Reading a nanobody interface on a DUF1232 protein

The starting design is a 126-residue nanobody that meets its target, a DUF1232 domain-containing protein from Cryobacterium arcticum, with all three CDR loops. All the structures and outcomes here come from computer prediction and scoring of the interface, with nothing measured.

Target sequence, possibly a single domain of the protein: MDVFQKLIPGFWECLRAELVVPDQAEIDRLRASVPTYVESLGSNRESAMRLGEDLGLLHSGWESRAEEAQRIVRAVTVYFLDTEDNVPDYYLSGLKDDDHVIAAAFTALGLARAESA

Starting nanobody: QVQLQESGGGLVQAGGSLTLSCAVSGLVYRIRILGWFRQAPGKEREFVAAIKRVKGYTYYTDSVKGRFTISRDNAKNTVFLQMNSLKPEDTAVYYCAAQELTPNNKYDLPSDYDYWGQGTQVTVSS

Predicted starting complex, target first:
């Protein structure tokens, strides 16, 4: 937890309340919602696809992850899914924040991000 | 469960200001969208404002844009509605509402919300 918090100081206040172990129904729904959201994106779809794949890796082996890791994976998933309904040319700047938060989760869990599509 | 409790309603002169608060308790982590609705006598409950809890994106009905501001304090599990330049037409019972994440992610209908407060009366005198 200390590593994750130190990697996201500008995001800690919005993420700290999300660091909970969810019930199974919630995590199943969150996991399923990621590809649905990515499919809904227009011109920014490719960048969002990469982040969606990264989240898939974070969710892989969920049942065997420690509780701290589960809290981190859940928090970054809800952050990614907390979406802006307006689709302006500025979507790429929103994905930079998502990328930062997701990258911090990989570092905190000692995991490597996907290298090939 | 999630429980919602509004406060801050009252009587105010036209042109005045008022801040509503909504305390959120229970399984707060499940809530993605918090909203304010209002119901005037003889009218249906109508959307006023919503905020997405995690990133803070805000949405407003047209008649309140520029006058009302929704905000939240996630550390205190509280959502606020700052109402400025109040008009007699703003007179209503104001309701806090909360939505869990849904596939539709819609925010502007009462049927989009899972939990409701009991309401607080706002009266704007002419």
């Amino acid at each position: 937890m200390d590593v994750f918090q130190k990697l996201i100081p500008g995001f800690w206040e919005c993420l700290r309340a999300e660091l909970v172990v969810p019930d199974q129904a919630e995590i199943d729904r969150l996991r399923a919602s990621v590809p649905t959201y990515v499919e809904s994106l227009g011109s920014n779809r490719e960048s969002a696809m990469r982040l969606g794949e990264d989240l898939g890796l974070l969710h892989s082996g969920w049942e065997s992850r420690a509780e701290e890791a589960q809290r981190i994976v859940r928090a970054v998933t809800v952050y990614f899914l907390d979406t802006e309904d307006n689709v302006p040319d500025y979507y790429l700047s929103g994905l930079k924040d998502d990328d930062h938060v997701i990258a911090a989760a990989f570092t905190a869990l000692g995991l490597a991000r996907a290298e090939s599509a | 469960q999630v429980q919602l409790q509004e406060s801050g309603g009252g009587l105010v002169q036209a042109g005045g200001s008022l801040t509503l608060s909504c305390a959120v308790s229970g399984l707060v982590y499940r809530i993605r969208i918090l909203g304010w609705f209002r119901q005037a006598p003889g009218k249906e409950r109508e959307f006023v404002a919503a905020i997405k809890r995690v990133k803070g994106y805000t949405y407003y009905t047209d008649s309140v844009k520029g006058r009302f501001t929704i905000s939240r304090d996630n550390a205190k599990n509280t959502v606020f509605l700052q109402m400025n330049s109040l008009k007699p037409e703003d007179t209503a019972v104001y309701y806090c509402a909360a939505q869990e994440l849904t596939p539709n992610n819609k925010y502007d209908l009462p049927s989009d919300y899972d939990y409701w407060g009991q309401g607080t009366q706002v009266t704007v005198s002419s």

Residues are numbered sequentially along each chain, without an antibody numbering scheme. In the binder's CDR1, Tyr29 lies against the target's Val20, Glu26 and Arg74, while Arg30 and Arg32 form salt bridges with the target's Asp23 and Glu26. CDR2 covers an acidic patch: its Lys52, Arg53 and Lys55 pair with the target's Asp85, Glu18 and Asp98, and its Val54 and Tyr57 rest on the surface nearby. From CDR3, Leu101 reaches the target's Arg29 and Leu81.

What does Tyr57Phe do in CDR2? The variant is superior to the starting design by the score. Both rings lie against Thr83 and Glu84 in a loop of the target, and the binder's Tyr59 now touches Glu84 too. The tyrosine hydroxyl had no hydrogen bond to the target, so removing it probably spares an unpaired polar group while keeping the useful flat surface. Phe57 is carried forward.

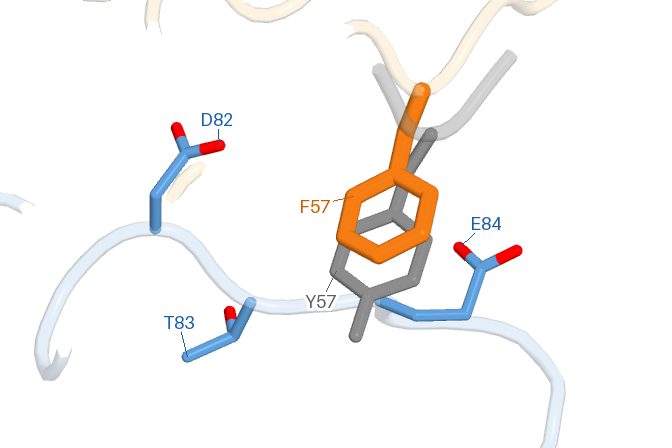
Tyr57Phe beside the target's Asp82, Thr83 and Glu84, with the old side chain in gray, the new one in orange and target residues in blue. Dashes in these pictures mark polar contacts in a single prediction; the text goes by what most predictions agree on, which may be fewer bonds.

How does Tyr29Lys in CDR1 compare with this best design so far? By the score it is far inferior. In that design the tyrosine touches the target's Val20, Pro22, Asp23, Glu26 and Arg74, and makes hydrogen bonds to Asp23. Lysine keeps the backbone hydrogen bond to Arg74 and adds a bond to the backbone of the target's Ala17, but loses the rest. A thin, flexible chain covers less surface than a ring, and its positive charge may be unwelcome near Arg74.

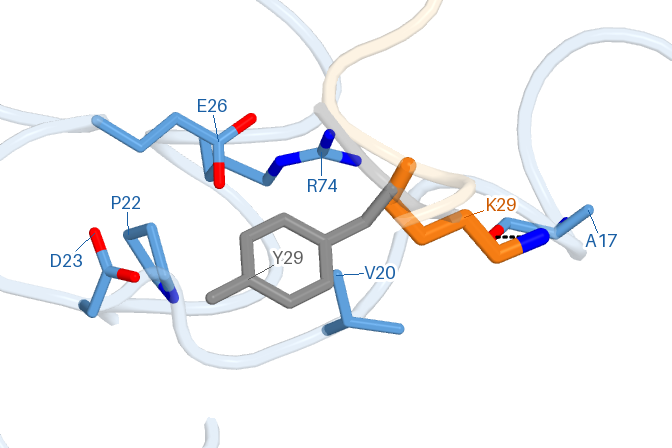
Tyr29Lys with the target's Ala17, Val20, Pro22, Asp23, Glu26 and Arg74.

And what of Tyr29Arg at the same site? This variant also scores as far inferior. Of the tyrosine's partners only Val20 remains, and even the backbone bond to Arg74 goes. Elsewhere, the binder's Glu100 loses a salt bridge with the target's Arg29. Although Asp23 and Glu26 are nearby, neither lysine nor arginine pairs with them, which suggests that this spot is poorly arranged for a long, positive side chain.

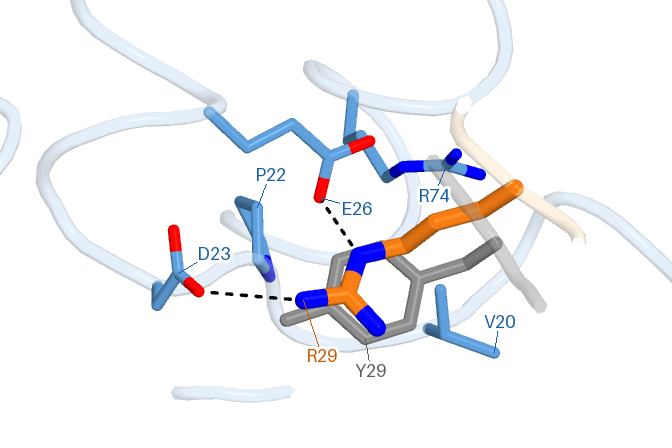
Tyr29Arg with the target's Val20, Pro22, Asp23, Glu26 and Arg74.

What happens with a small, neutral side chain there, as in Tyr29Val? The result is inferior by the score, though less so than with the charged replacements. Valine keeps the contact with Val20 and the backbone bond to Arg74, but no longer reaches Pro22, Asp23 or Glu26. It plausibly avoids the cost of a misplaced charge while filling less of the site than a ring does. Tyr29 stays in the best design so far.

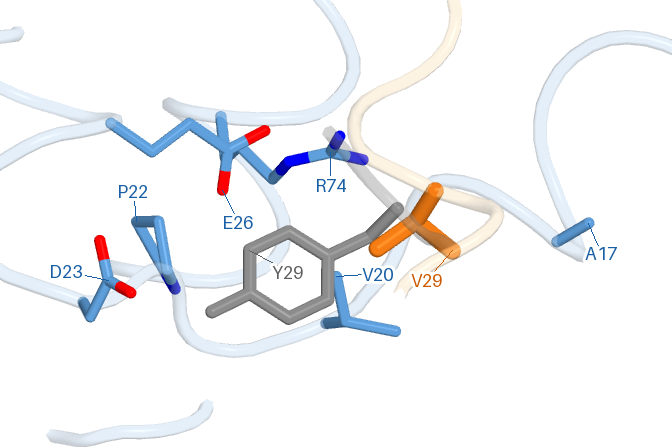
Tyr29Val with the target's Ala17, Val20, Pro22, Asp23, Glu26 and Arg74.

Where does Asn105Arg, in CDR3, leave the design? It leaves it inferior by the score. The asparagine only grazes the target's Asp85, and the arginine finds no lasting partner at all. The binder's Arg32 gains a salt bridge with Asp85 and a few other contacts appear, so the contacts do not readily explain the decline. Placing a positive residue near an acid evidently does not ensure that they pair.

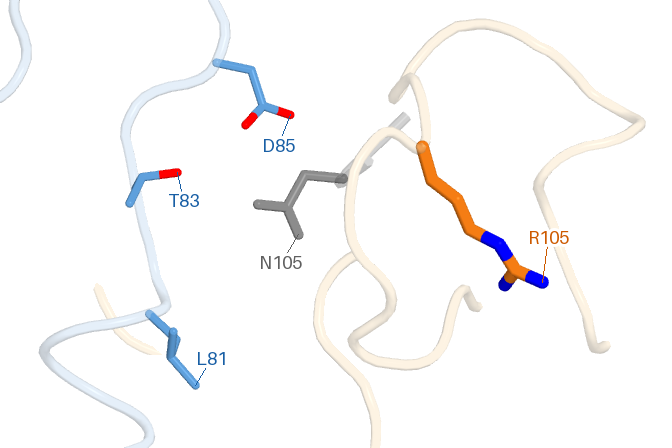
Asn105Arg near the target's Leu81, Thr83 and Asp85.

What follows from the double replacement Phe57Gln/Tyr107Ser, in CDR2 and CDR3? The score marks it as far inferior. Gln57 only brushes the target's Glu84, where the ring had covered both Thr83 and Glu84, and Ser107 loses the tyrosine's hydrogen bond to the target's Asn86. The nanobody shifts, and its Tyr29 gives up contacts with Val20, Asp23 and Arg74. Losing two rings along one stretch of the target may unsettle the whole fit, but the share of each replacement is unknown.

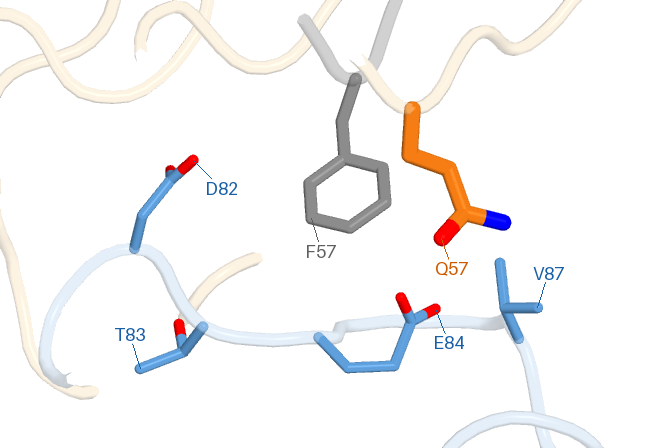
Phe57Gln with the target's Asp82, Thr83, Glu84 and Val87.

How does the design respond to Arg32Met in CDR1? It comes out superior by the score. In the design it is compared with, the arginine forms a salt bridge with the target's Glu18 and touches Val78, but also sits close to the like charge of Arg74. Methionine lies against the target's Leu81 and Asp82 instead, and the binder's Val54 gains a backbone hydrogen bond to Asp82. Relieving repulsion and adding nonpolar contact seem to outweigh the lost salt bridge. The best design so far now carries Phe57 and Met32.

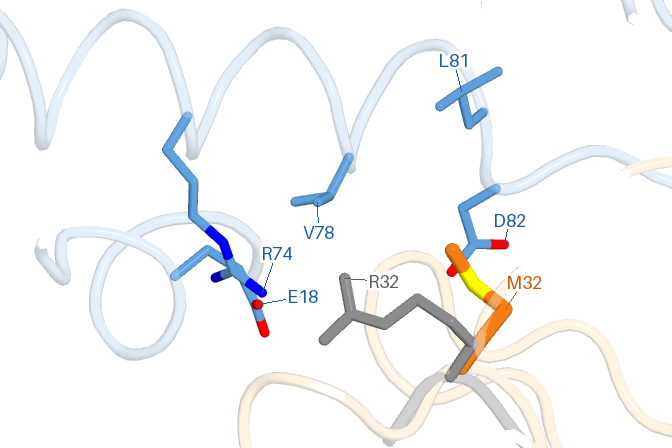
Arg32Met among the target's Glu18, Arg74, Val78, Leu81 and Asp82.

What comes of reversing a CDR1 charge with Arg30Glu? The score is essentially unchanged. The arginine pairs with the target's Asp23 and touches Glu26, whereas the glutamate pairs with the target's Arg29. The binder's Tyr29 follows, leaving Val20 and Pro22 for the target's Arg29 and Leu30. With both charges on offer here, one set of contacts appears to substitute for another. Arg30 is retained.

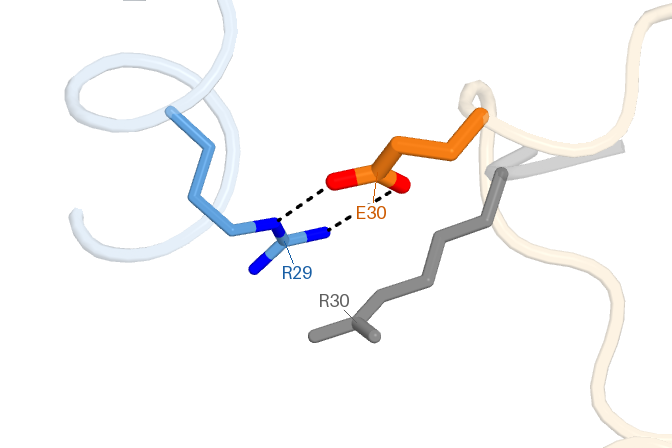
Arg30Glu with the target's Arg29, the old binder laid onto the new pose.

How does Arg30Phe/Tyr59Asp, spanning CDR1 and CDR2, fare? The pair is inferior by the score. Phe30 trades the salt bridge with Asp23 for a seat against the target's Glu26, Arg29 and Leu30. Tyr59 had touched or hydrogen-bonded to the target's Glu84, Asp85 and Asn86, and Asp59 holds none of them. The pose moves, and the binder's Tyr29 loses Val20 and Pro22. An acid facing an acidic loop is a plausible cause, although neither replacement is tested alone.

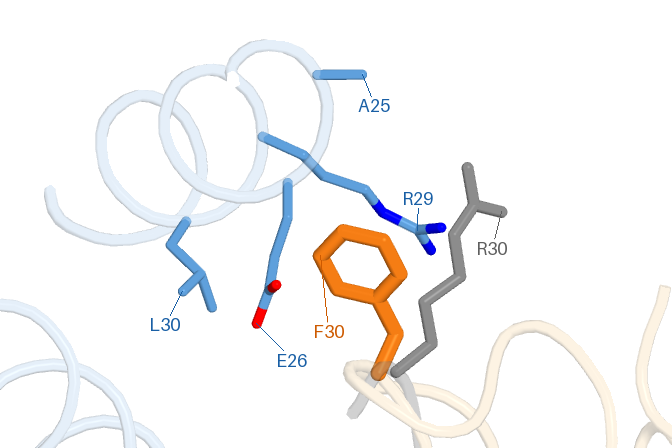
Arg30Phe with the target's Ala25, Glu26, Arg29 and Leu30, the old binder laid onto the new pose.

What is the effect of Leu101Arg/Tyr107Arg, both in CDR3? This variant rates as inferior by the score. Leu101 had rested against the target's Leu30 and Leu81, and Arg101 keeps no stable contact. Arg107 gains a salt bridge with the target's Asp85 but gives up the tyrosine's contact and hydrogen bond with Asn86. The binder's Lys52 also loses a hydrogen bond to Thr83. One exposed salt bridge may be poor payment for the lost nonpolar contact, though the two replacements cannot be judged separately.

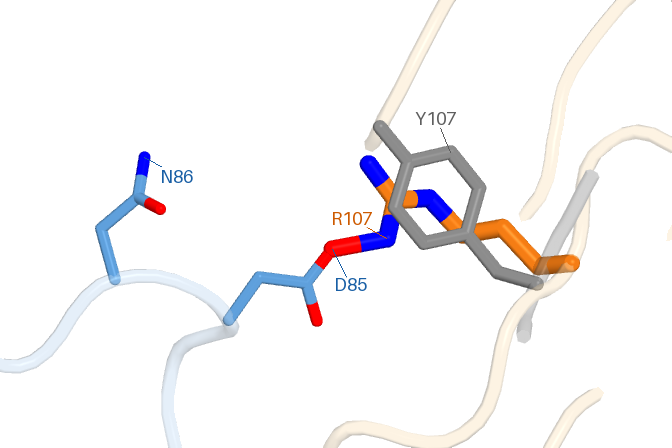
Tyr107Arg beside the target's Asp85 and Asn86.

What about Pro110Ala, further along CDR3? By the score it is level with the best design so far. Neither residue makes lasting contact with the target, and whatever stiffness the proline lends the loop seems to matter little to the modelled interface. The replacement is not kept.

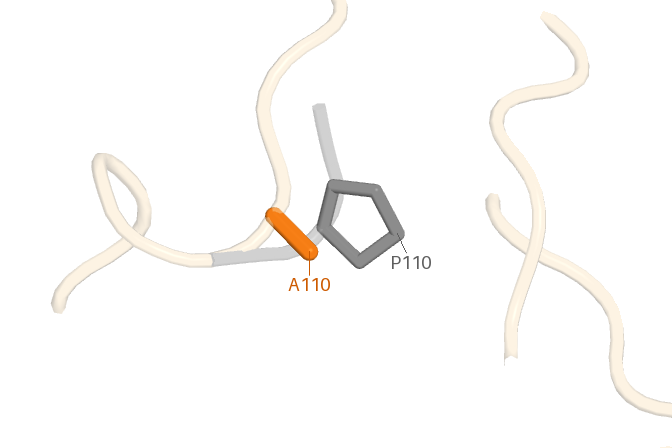
Pro110Ala, with no target residue close enough to be drawn.

How does Leu101Tyr turn out? Again the score shows no real difference. Tyrosine keeps the leucine's contact with the target's Leu81, exchanges Leu30 for Ser33, and makes a backbone hydrogen bond to the target's Arg29. The binder's Met32 also reaches Val78. The site seems to accept either bulky, uncharged side chain, and Leu101 remains.

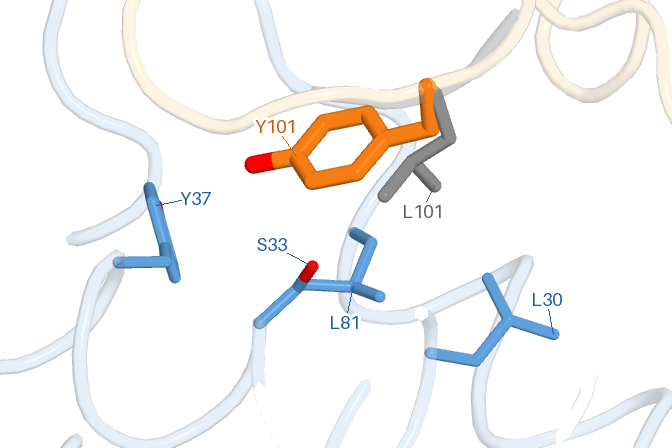
Leu101Tyr with the target's Leu30, Ser33, Tyr37 and Leu81.

What does Val54Arg do in the middle of CDR2? The variant is far inferior by the score. Valine nestles among the target's Glu18, Tyr79 and Asp82, with a backbone hydrogen bond to Asp82. With arginine, the prediction cannot place the nanobody reliably, so there are no new contacts to interpret. A long, charged side chain may simply not fit a space that suits valine, even one bordered by acids.

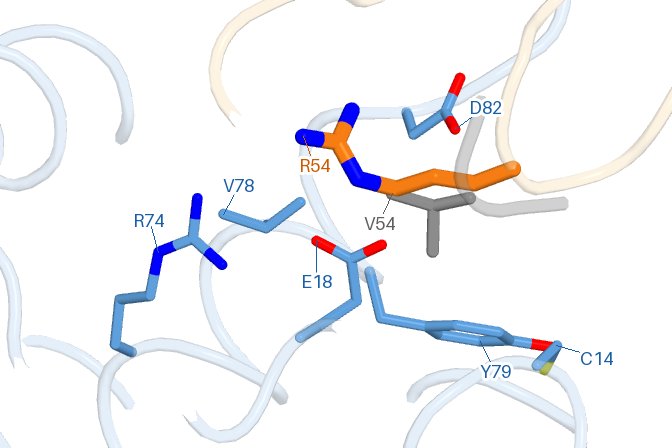
Val54Arg with the target's Cys14, Glu18, Arg74, Val78, Tyr79 and Asp82.

What results from Tyr29His/Asp112Gly, in CDR1 and CDR3? Together they are superior by the score. His29 keeps the target's Val20 and the backbone bond to Arg74, losing the tyrosine's contacts with Pro22, Asp23 and Glu26. Position 112 has no lasting contact before or after. Elsewhere in CDR3, Thr102 and Pro103 gain backbone hydrogen bonds to the target's Ser33, and Leu101 settles against the target's Arg29, while the binder's Tyr59 loses its hold on Glu84 and Asn86.

Histidine retains the same contacts as valine did, so the contacts at position 29 do not explain the gain. Glycine might let CDR3 settle differently, but neither replacement can be credited alone. Both join the best design so far.

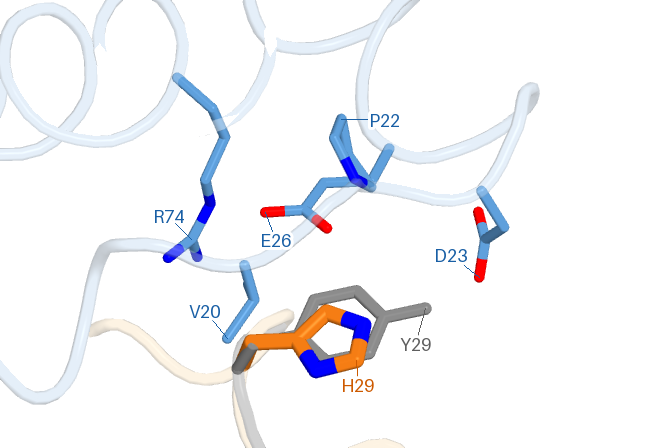
Tyr29His with the target's Val20, Pro22, Asp23, Glu26 and Arg74.

How does Lys55Leu in CDR2 compare? It proves far inferior by the score. The lysine side chain lies along the target's Tyr79 and Asp82, hydrogen-bonds to the backbone of both, and forms a salt bridge with Asp98. Leucine preserves the surface contact and the backbone bond to Asp82, and adds the target's Cys14, but has no amino group for the other interactions. The binder's Leu101 and Pro103 lose backbone bonds as well. This site apparently needs the charged tip, so Lys55 stays.

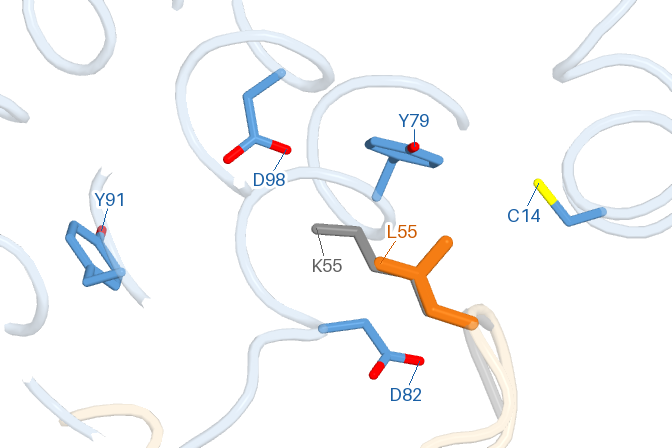
Lys55Leu with the target's Cys14, Tyr79, Asp82, Tyr91 and Asp98.

The best design overall carries Tyr29His/Arg32Met/Tyr57Phe/Asp112Gly. It is far superior to the starting design by the score, and its interface is predicted with confidence.

Final nanobody: QVQLQESGGGLVQAGGSLTLSCAVSGLVHRIMILGWFRQAPGKEREFVAAIKRVKGFTYYTDSVKGRFTISRDNAKNTVFLQMNSLKPEDTAVYYCAAQELTPNNKYDLPSGYDYWGQGTQVTVSS

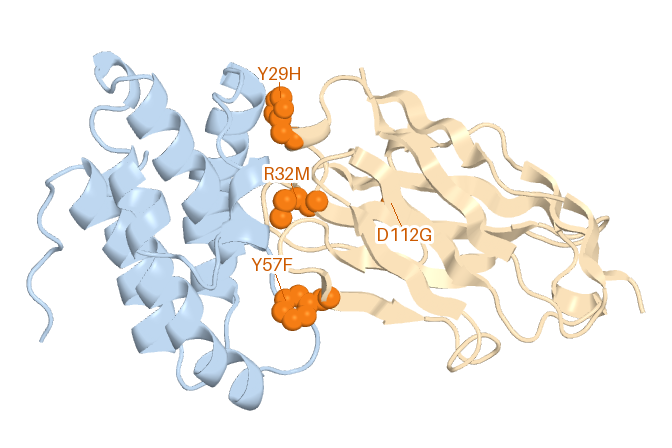
The whole final complex, with the target in pale blue, the binder in pale orange and the side chains that differ from the start as orange spheres.

For this target, the predictions favor an interface built on CDR2. It has a compact valine at 54, a lysine at 55 bonding to the target's Tyr79, Asp82 and Asp98, and a phenylalanine at 57 over Thr83 and Glu84. The binder's Lys52 and Arg53 add salt bridges to Asp85 and Glu18, though neither was varied. In CDR1, the predictions favor methionine over arginine at 32 and a ring at 29, either tyrosine or, together with Gly112, histidine. Position 30 accepts either charge. In CDR3, leucine or tyrosine suits 101, and the backbone beside it bonds to the target's Ser33.

The predictions argue against adding positive charge merely because the target is acidic: arginine is disfavored at 29, 54 and 105, as is lysine at 29. Variants that remove the rings at 57, 59 or 107 also score lower, although always alongside a second replacement. What the models reward is charge where it meets a well-placed partner, and uncharged side chains where the binder lies close against the target.